Researcher: The target is a DUF427 domain-containing protein, with this sequence: MTRQCLDKDIKIRPAKGRVHVMFDDAEIGSSLNALELDEPGAPLRIYLPREDVREDVLERSETRTTCPYKGEAHYYTLKTLTADGPDQVWYYPDPCPLVEPIRDHLAFWGDKIEYRYSEV

The starting antibody Fv, numbered sequentially along each chain, is: VH: QVQLQQSGPRLVRPSQTLSLTCAISGDSVSHKLSAWSWIRQSPSRGLEWLGRTYYDSSVKNKYAVSVESRITVNPDTSRNQFTLQLNSVTPEDTALYYCAREFYGPDFPTEFDYWGQGTLVTVSS VL: QSALTQPASVSGSPGQSITISCTGTSSDVAVSIYLHWYQQHPDKAPKVLLYELSKRPSGVSSRFSGSKSGNTASLTISGLQAEDQADYHCQSLDSNYNAVFGGGTKLTVL

Structure prediction before any mutation:
Amino acid sequence: MTRQCLDKDIKIRPAKGRVHVMFDDAEIGSSLNALELDEPGAPLRIYLPREDVREDVLERSETRTTCPYKGEAHYYTLKTLTADGPDQVWYYPDPCPLVEPIRDHLAFWGDKIEYRYSEV
Amino acid sequence: QVQLQQSGPRLVRPSQTLSLTCAISGDSVSHKLSAWSWIRQSPSRGLEWLGRTYYDSSVKNKYAVSVESRITVNPDTSRNQFTLQLNSVTPEDTALYYCAREFYGPDFPTEFDYWGQGTLVTVSS
Amino acid sequence: QSALTQPASVSGSPGQSITISCTGTSSDVAVSIYLHWYQQHPDKAPKVLLYELSKRPSGVSSRFSGSKSGNTASLTISGLQAEDQADYHCQSLDSNYNAVFGGGTKLTVL
């Protein structure tokens, strides 16, 4: 691998409480172990452990993007009975050292995605 | 395919607001994987990115520091277009203005893959 | 000045190979996978020539290639042709994802 990993002041911290991820008003994931990724110049992103996301709604995508701070992102398309969400899920299978904690975590964005929070 | 068509006045007086419109066909201004930018070009400064708008749960904007106090970029989903407003212009704002699309995934924007035809705006009394 | 520095002009004769450089002058702007090259003919909008340092869009000749060494990206045009006469711009992102363009290079084919 000849992956470029540059330094950036990225902060990763546990999210408070239980995080629910909704797609088209259906819950597709729920976690007590979600992470907040706070990257300068980018929106706050929420990462859920892969095991806390419904696997049956994830379809492999061949889309790839590369971040010099986080690594190569791989994507899933959301597929439910009511809606499709092309490339609305991403993860870093081999993250840069700076962001190692998001290994095996998934993040979500785009149309029909909503995050809801509940206290434990 | 994606096409960007620009419109707006070519002459603006100093201290007024420069307003340009970019109409989109072949894509949607609210497309979650796209971001919509304004870029200008002058002999003295070359290509200069001014700002972008995109959707991430709501409208989001990012502006270049050099113009952030004077610029507004607004999407209009009903007309499938986005606009540039640059307030309090001076002759130094004379430039060829382009709109452009960039793929704006969940992490970061990519290259500018589609460009409008350009609008030369002269700021002169 | 721009945080990406390009030579103002480069010239070459048909059939030659030429290289246009783009050098980062700030630790805030990476010469990395974020770096792209645009070709701009007179009176035309720029168009993507290379993206992510070296990837060619469909329709771009393999005569155009890209590389980097340290903090300098290079665009190489082999087998120079008259239609290659144009302006060439590099572009990257700063650490806040603002787009940053190089100053541009005018290529003259002699």

Modeller: Every effect here rests on how a predicted interface scores, so structures and outcomes alike are computed, not measured.

Researcher: The first mutant pairs VH P106V in CDR-H3 with VL Y97D in CDR-L3. What happens?

Modeller: VH Pro106 lies against the target's Tyr75, Trp90 and Trp109, its backbone hydrogen-bonded to Arg45. VL Tyr97 hydrogen-bonds to target Glu39 and rests on Glu39, Gly41 and Ala42. The mutant scores below the start, which remains the running best. No reliable pose emerges, and neither swap can be blamed alone.

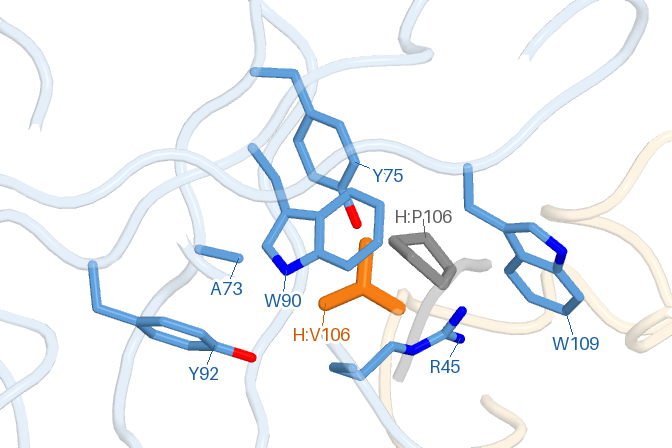
VH P106V, with the old side chain gray, the new one orange, and target residues including Arg45, Tyr75 and Trp90 blue. Throughout, dashed lines are the polar contacts of just the one model drawn; the text goes by what most predictions agree on, which may be fewer bonds.

Researcher: What about VH D56K, in CDR-H2?

Modeller: VH Asp56 only grazes target Pro43. Lysine is predicted to impair binding and is dropped. The binder's placement becomes uncertain, so the contacts cannot explain why reversing this charge costs anything.

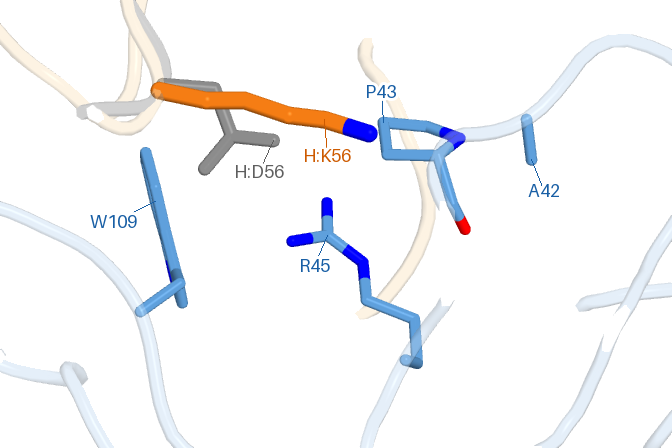
VH D56K, laid onto the earlier pose, near target Ala42, Pro43 and Arg45.

Researcher: And VH P106N by itself?

Modeller: This replaces the proline lying against the target's three aromatic rings. It scores above the start and becomes the running best. VH Asn106 keeps the backbone bond to target Arg45 and the contact with Tyr75 and Trp90, gives up Trp109, and adds a hydrogen bond to Tyr75. Its amide probably suits the polar edge of this aromatic patch.

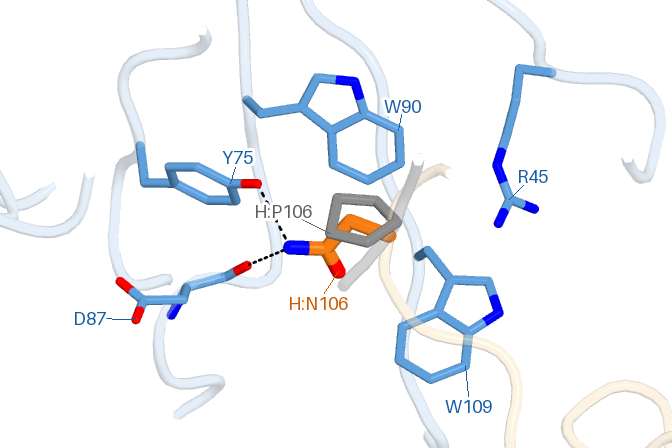
VH P106N beside target Arg45, Tyr75, Trp90 and Trp109.

Researcher: How does VL Y97R fare?

Modeller: The tyrosine covers the target loop from Glu39 to Ala42. Arginine scores below the running best, so tyrosine stays. VL Arg97 forms a salt bridge with target Glu39 and still meets Gly41 and Ala42, but it brings positive charge close to Lys8 and Lys70. That repulsion may outweigh the bridge, though contacts also shift elsewhere.

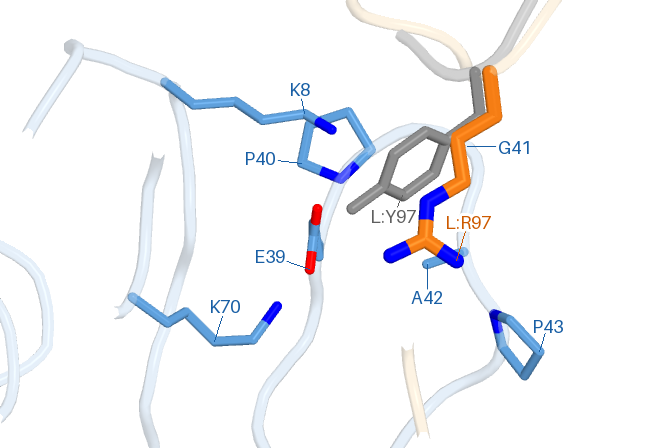
VL Y97R with target Lys8, Glu39, Gly41 and Lys70.

Researcher: What does VL Y97Q do?

Modeller: It removes the same ring from target Glu39, Gly41 and Ala42, and is predicted to impair binding severely. There is no dependable pose to inspect. Since glutamine is neutral and can hydrogen-bond, I infer that the tyrosine's broad, flat surface matters too.

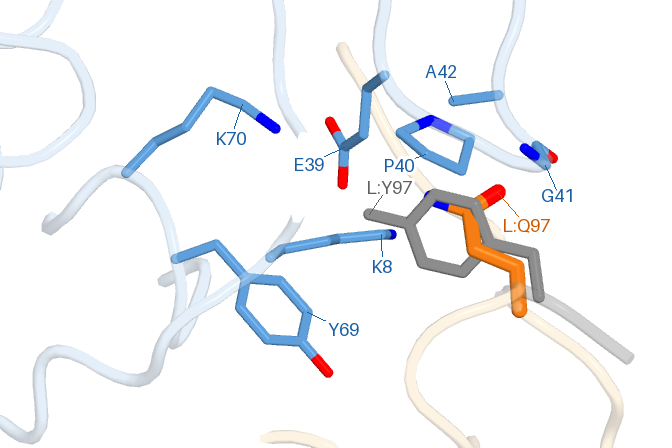
VL Y97Q near target Glu39, Gly41, Ala42 and Tyr69.

Researcher: Suppose VH H31K, in CDR-H1, comes with VH D56M.

Modeller: VH His31 brushes target Asp111. In the running best, VH Asp56 sits against target Pro43 and hydrogen-bonds to the Leu44 backbone. The pair scores below that design and is set aside. VH Lys31 finds no lasting partner, while VH Met56 keeps only the proline contact. Losing the hydrogen bond may contribute, but the swaps are not separated.

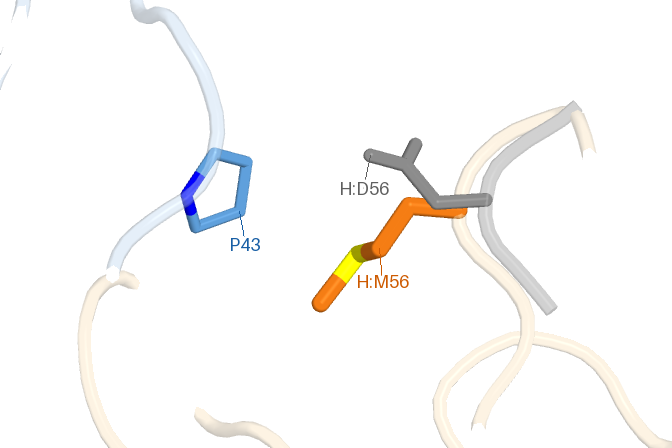
VH D56M beside target Pro43, with the old binder laid onto the new pose.

Researcher: What comes of VH F108W, in CDR-H3?

Modeller: VH Phe108 has no consistent contact with the target. Tryptophan is predicted to improve binding and is carried forward. It settles against target Thr65 and Cys67, probably because its larger ring reaches farther. Meanwhile VH His31 gains a hydrogen bond to target Asp111, and VH Asp107 comes close to the like charge of target Glu39.

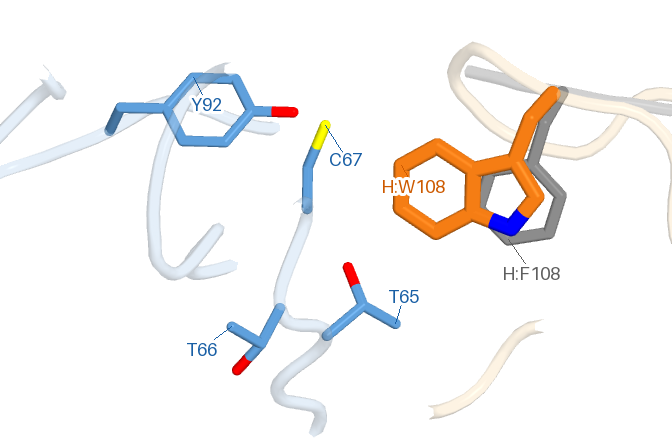
VH F108W with target Thr65, Thr66, Cys67 and Tyr92.

Researcher: And VH N106G on that background?

Modeller: The asparagine bonds to target Arg45 and Tyr75 and leans on Trp90. Glycine scores below it and is not kept. VH Gly106 merely skims target Arg45 and Tyr75, and neighbouring VH Gly105 loses its backbone bond to that arginine. Without the side chain, the loop probably fills the site less well and moves more freely.

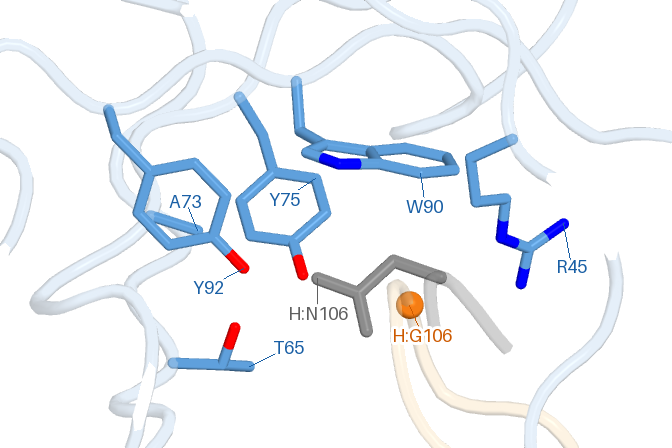
VH N106G among target Arg45, Tyr75 and Trp90.

Researcher: Where does VL Y97K land?

Modeller: VL Tyr97 still holds target Glu39, Gly41 and Ala42, and this mutant scores far below the running best. Its pose is unresolved. Lysine could in principle pair with the glutamate, but as with arginine, charge seems no substitute for the ring.

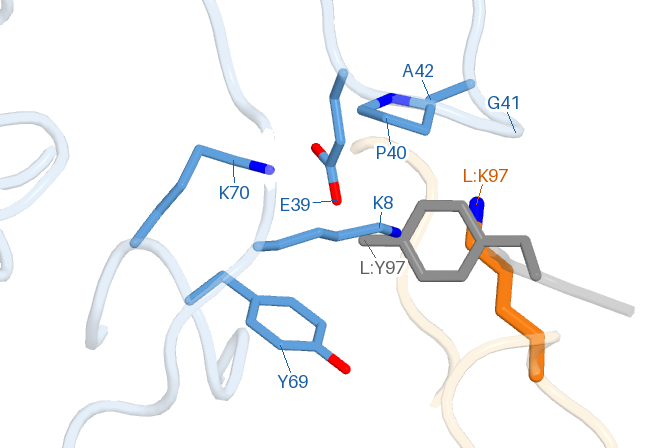
VL Y97K near target Lys8, Glu39 and Lys70.

Researcher: Take VH H31Y together with VH W108L.

Modeller: The histidine hydrogen-bonds to target Asp111, and the tryptophan lies on target Thr65 and Cys67. Together the swaps are predicted to impair binding, so neither stays. VH Tyr31 preserves the hydrogen bond, whereas VH Leu108 makes no stable contact. Leucine's shorter reach is a plausible cause, although this mutant does not isolate it.

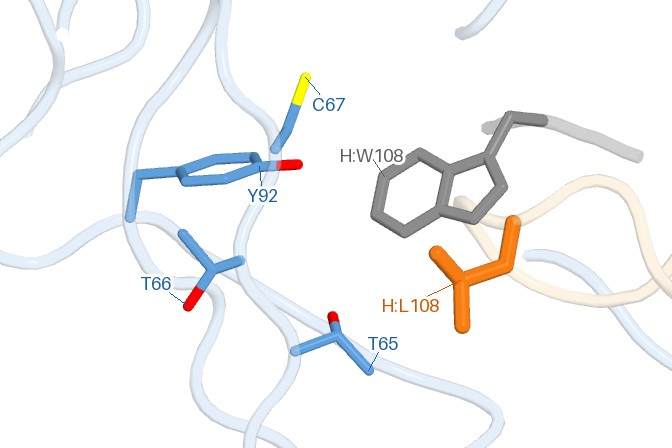
VH W108L beside target Thr65, Thr66 and Cys67.

Researcher: What is the effect of VL I33E, in CDR-L1?

Modeller: VL Ile33 touches target Thr65. With glutamate, the design scores above the running best and takes its place. VL Glu33 rests on target Thr66 instead. VH Lys32 gains a backbone bond to target Asp111, VH Tyr54 meets target Pro43, and VL Ser32 meets target Pro68. No salt bridge appears, so the benefit may come from a broader adjustment of the fit.

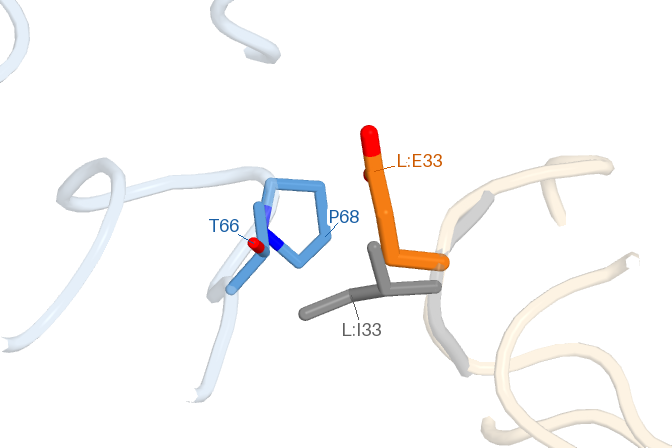
VL I33E with target Thr66 and Pro68, the old binder laid onto the new pose.

Researcher: How about VH Y54F, in CDR-H2, plus VH W108M?

Modeller: VH Tyr54 contacts target Pro43, and VH Trp108 now covers target Thr66 and Cys67. The combination scores below the running best and is discarded. VH Phe54 hardly reaches the proline, and VH Met108 retains only the cysteine. Among other shifts, VH Asp107 loses its hydrogen bond to target Tyr92. Thinner packing at either swapped position could be responsible.

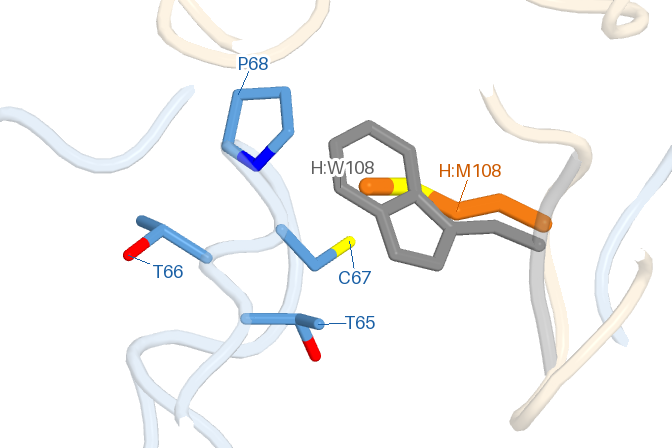
VH W108M near target Thr65, Thr66, Cys67 and Pro68.

Researcher: What does VH N106G do with VL Glu33 present?

Modeller: Here the asparagine hydrogen-bonds to target Tyr75 and lies against Trp90. Glycine is again predicted to impair binding. Its backbone bonds to target Arg45 and Tyr75, but the Trp90 contact goes, and VH Tyr54 leaves target Pro43. Backbone bonds apparently do not make up for the missing side chain.

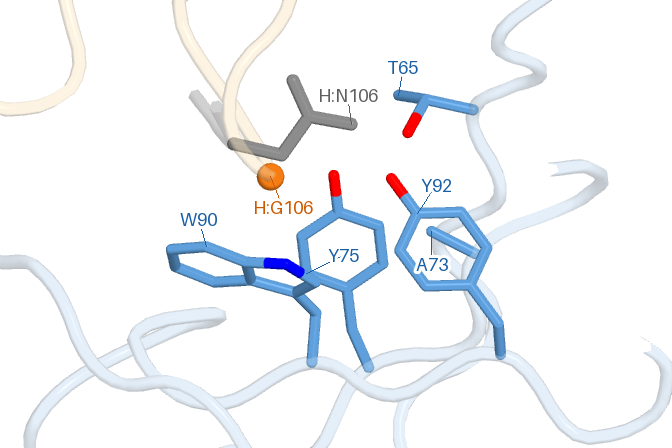
VH N106G with target Thr65, Tyr75, Trp90 and Tyr92.

Researcher: And its neighbour, with VH D107K?

Modeller: VH Asp107 forms a salt bridge with target Lys70, hydrogen-bonds to Tyr92 and touches Trp90, though it sits near the negative Glu39. The mutant scores far below the running best, so aspartate stays. VH Lys107 trades those partners for contact with target Thr65. The acid's pairing with the target lysine and tyrosine probably outweighs any repulsion from the glutamate.

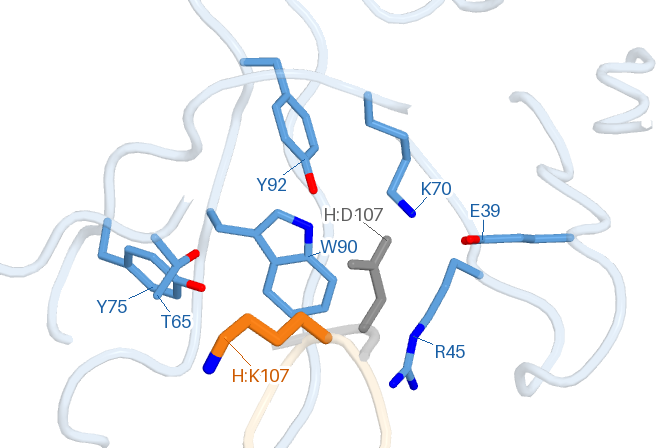
VH D107K among target Glu39, Thr65, Lys70 and Tyr92.

Researcher: Consider VH N106K with VL Y34L, in CDR-L1.

Modeller: VH Asn106 engages target Tyr75 and Trp90, while VL Tyr34 spans target Cys67, Pro68 and Tyr69. This pair is predicted to improve binding greatly, and both swaps join the running best. VH Lys106 bonds through its backbone to target Arg45 and lies against Thr65, and VL Leu34 keeps just target Pro68. CDR-H1 rearranges around target Gly110 and Asp111, and VH Asp107 loses its bond to target Tyr92. The long lysine and smaller leucine may let the loops seat differently, but the contacts do not explain so large a gain, and neither swap earns the credit alone.

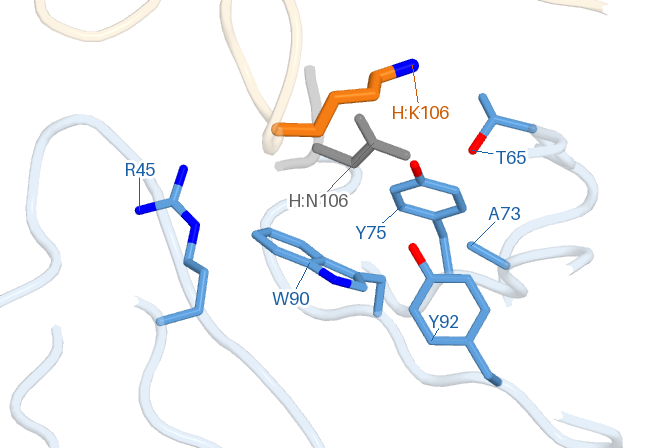
VH N106K beside target Arg45, Thr65, Tyr75 and Trp90.

Researcher: What follows from VH K106G with VL E33D?

Modeller: The lysine contacts target Arg45 and Thr65, and the glutamate target Thr66. This mutant scores far below the running best, which stands. VL Asp33 keeps its threonine contact, but VH Gly106 only brushes target Arg45, Tyr75 and Trp90. VH Asp107 regains target Tyr92 yet loses a salt bridge to Arg45, and VL Lys55 loses its bond to the backbone of target Arg64. The earlier glycine mutants point toward VH position 106, though the shorter acid may contribute.

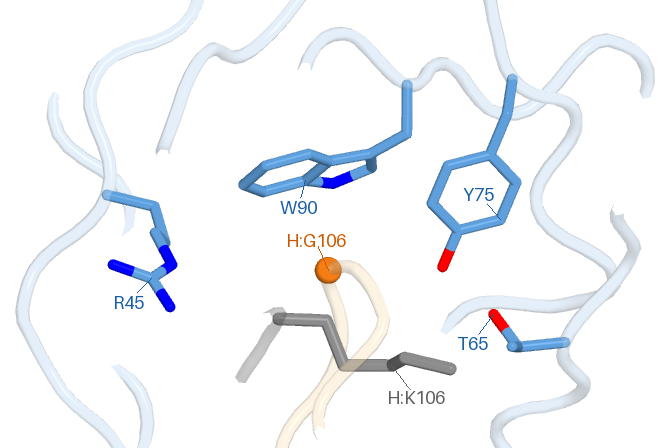
VH K106G with target Arg45, Thr65, Tyr75 and Trp90.

Researcher: How does VH G105Q compare?

Modeller: VH Gly105, in CDR-H3, lightly touches target Trp90 and Trp109. Glutamine is predicted to impair binding and is left out. It skims those rings plus target Pro86 and Asp87 without gaining a firm contact. The loop may need glycine's backbone freedom here, but the contacts leave that open.

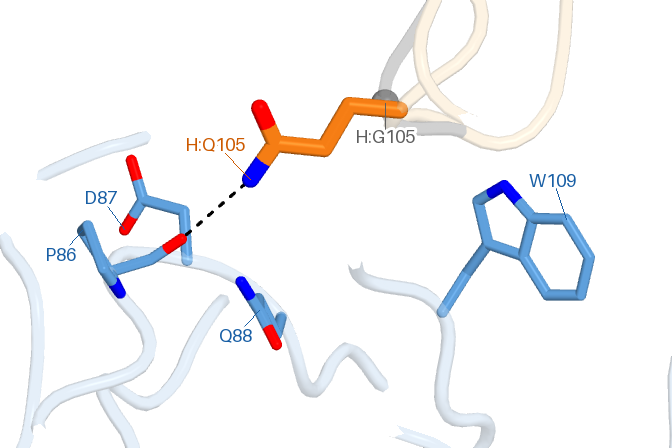
VH G105Q near target Pro86, Asp87, Gln88 and Trp109.

Researcher: Which design ranks highest overall?

Modeller: The one carrying VH P106K and F108W with VL I33E and Y34L, relative to the start. It scores far above the start, with a confidently predicted interface. Its sequence is: VH: QVQLQQSGPRLVRPSQTLSLTCAISGDSVSHKLSAWSWIRQSPSRGLEWLGRTYYDSSVKNKYAVSVESRITVNPDTSRNQFTLQLNSVTPEDTALYYCAREFYGKDWPTEFDYWGQGTLVTVSS VL: QSALTQPASVSGSPGQSITISCTGTSSDVAVSELLHWYQQHPDKAPKVLLYELSKRPSGVSSRFSGSKSGNTASLTISGLQAEDQADYHCQSLDSNYNAVFGGGTKLTVL

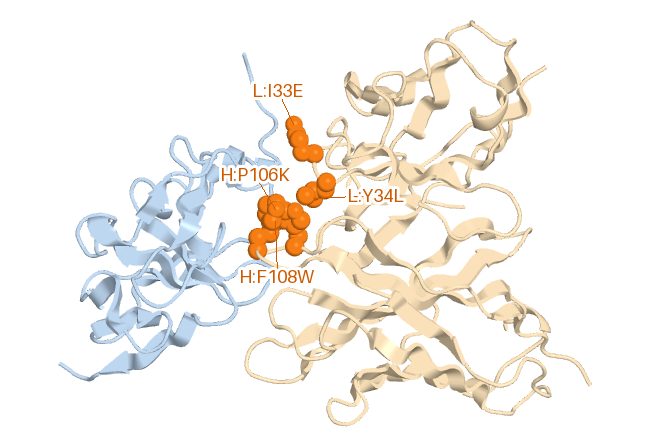
The whole final complex, target pale blue and binder pale orange, with side chains that differ from the start as orange spheres.

Researcher: What does this target want from a binder?

Modeller: The predictions favor an interface centred on CDR-H3. VH position 106 prefers a polar side chain: asparagine at target Tyr75 or, alongside VL Leu34, lysine reaching target Thr65. VH 107 favors aspartate, paired with target Lys70 and Arg45, and VH 108 a large tryptophan ring over target Thr66 and Cys67.

On the light chain, they favor tyrosine at VL 97 against target Glu39, Gly41 and Ala42, glutamate at VL 33 by target Thr66, and VL Leu34 on target Pro68. VH residues 31 to 33 add support around target Trp109 to Asp111, as does VH Asp56 at target Pro43.

They argue against glycine at VH 106, glutamine at VH 105, lysine at VH 56 or 107, smaller side chains at VH 108, and trading the ring of VL Tyr97 for a charged or amide side chain.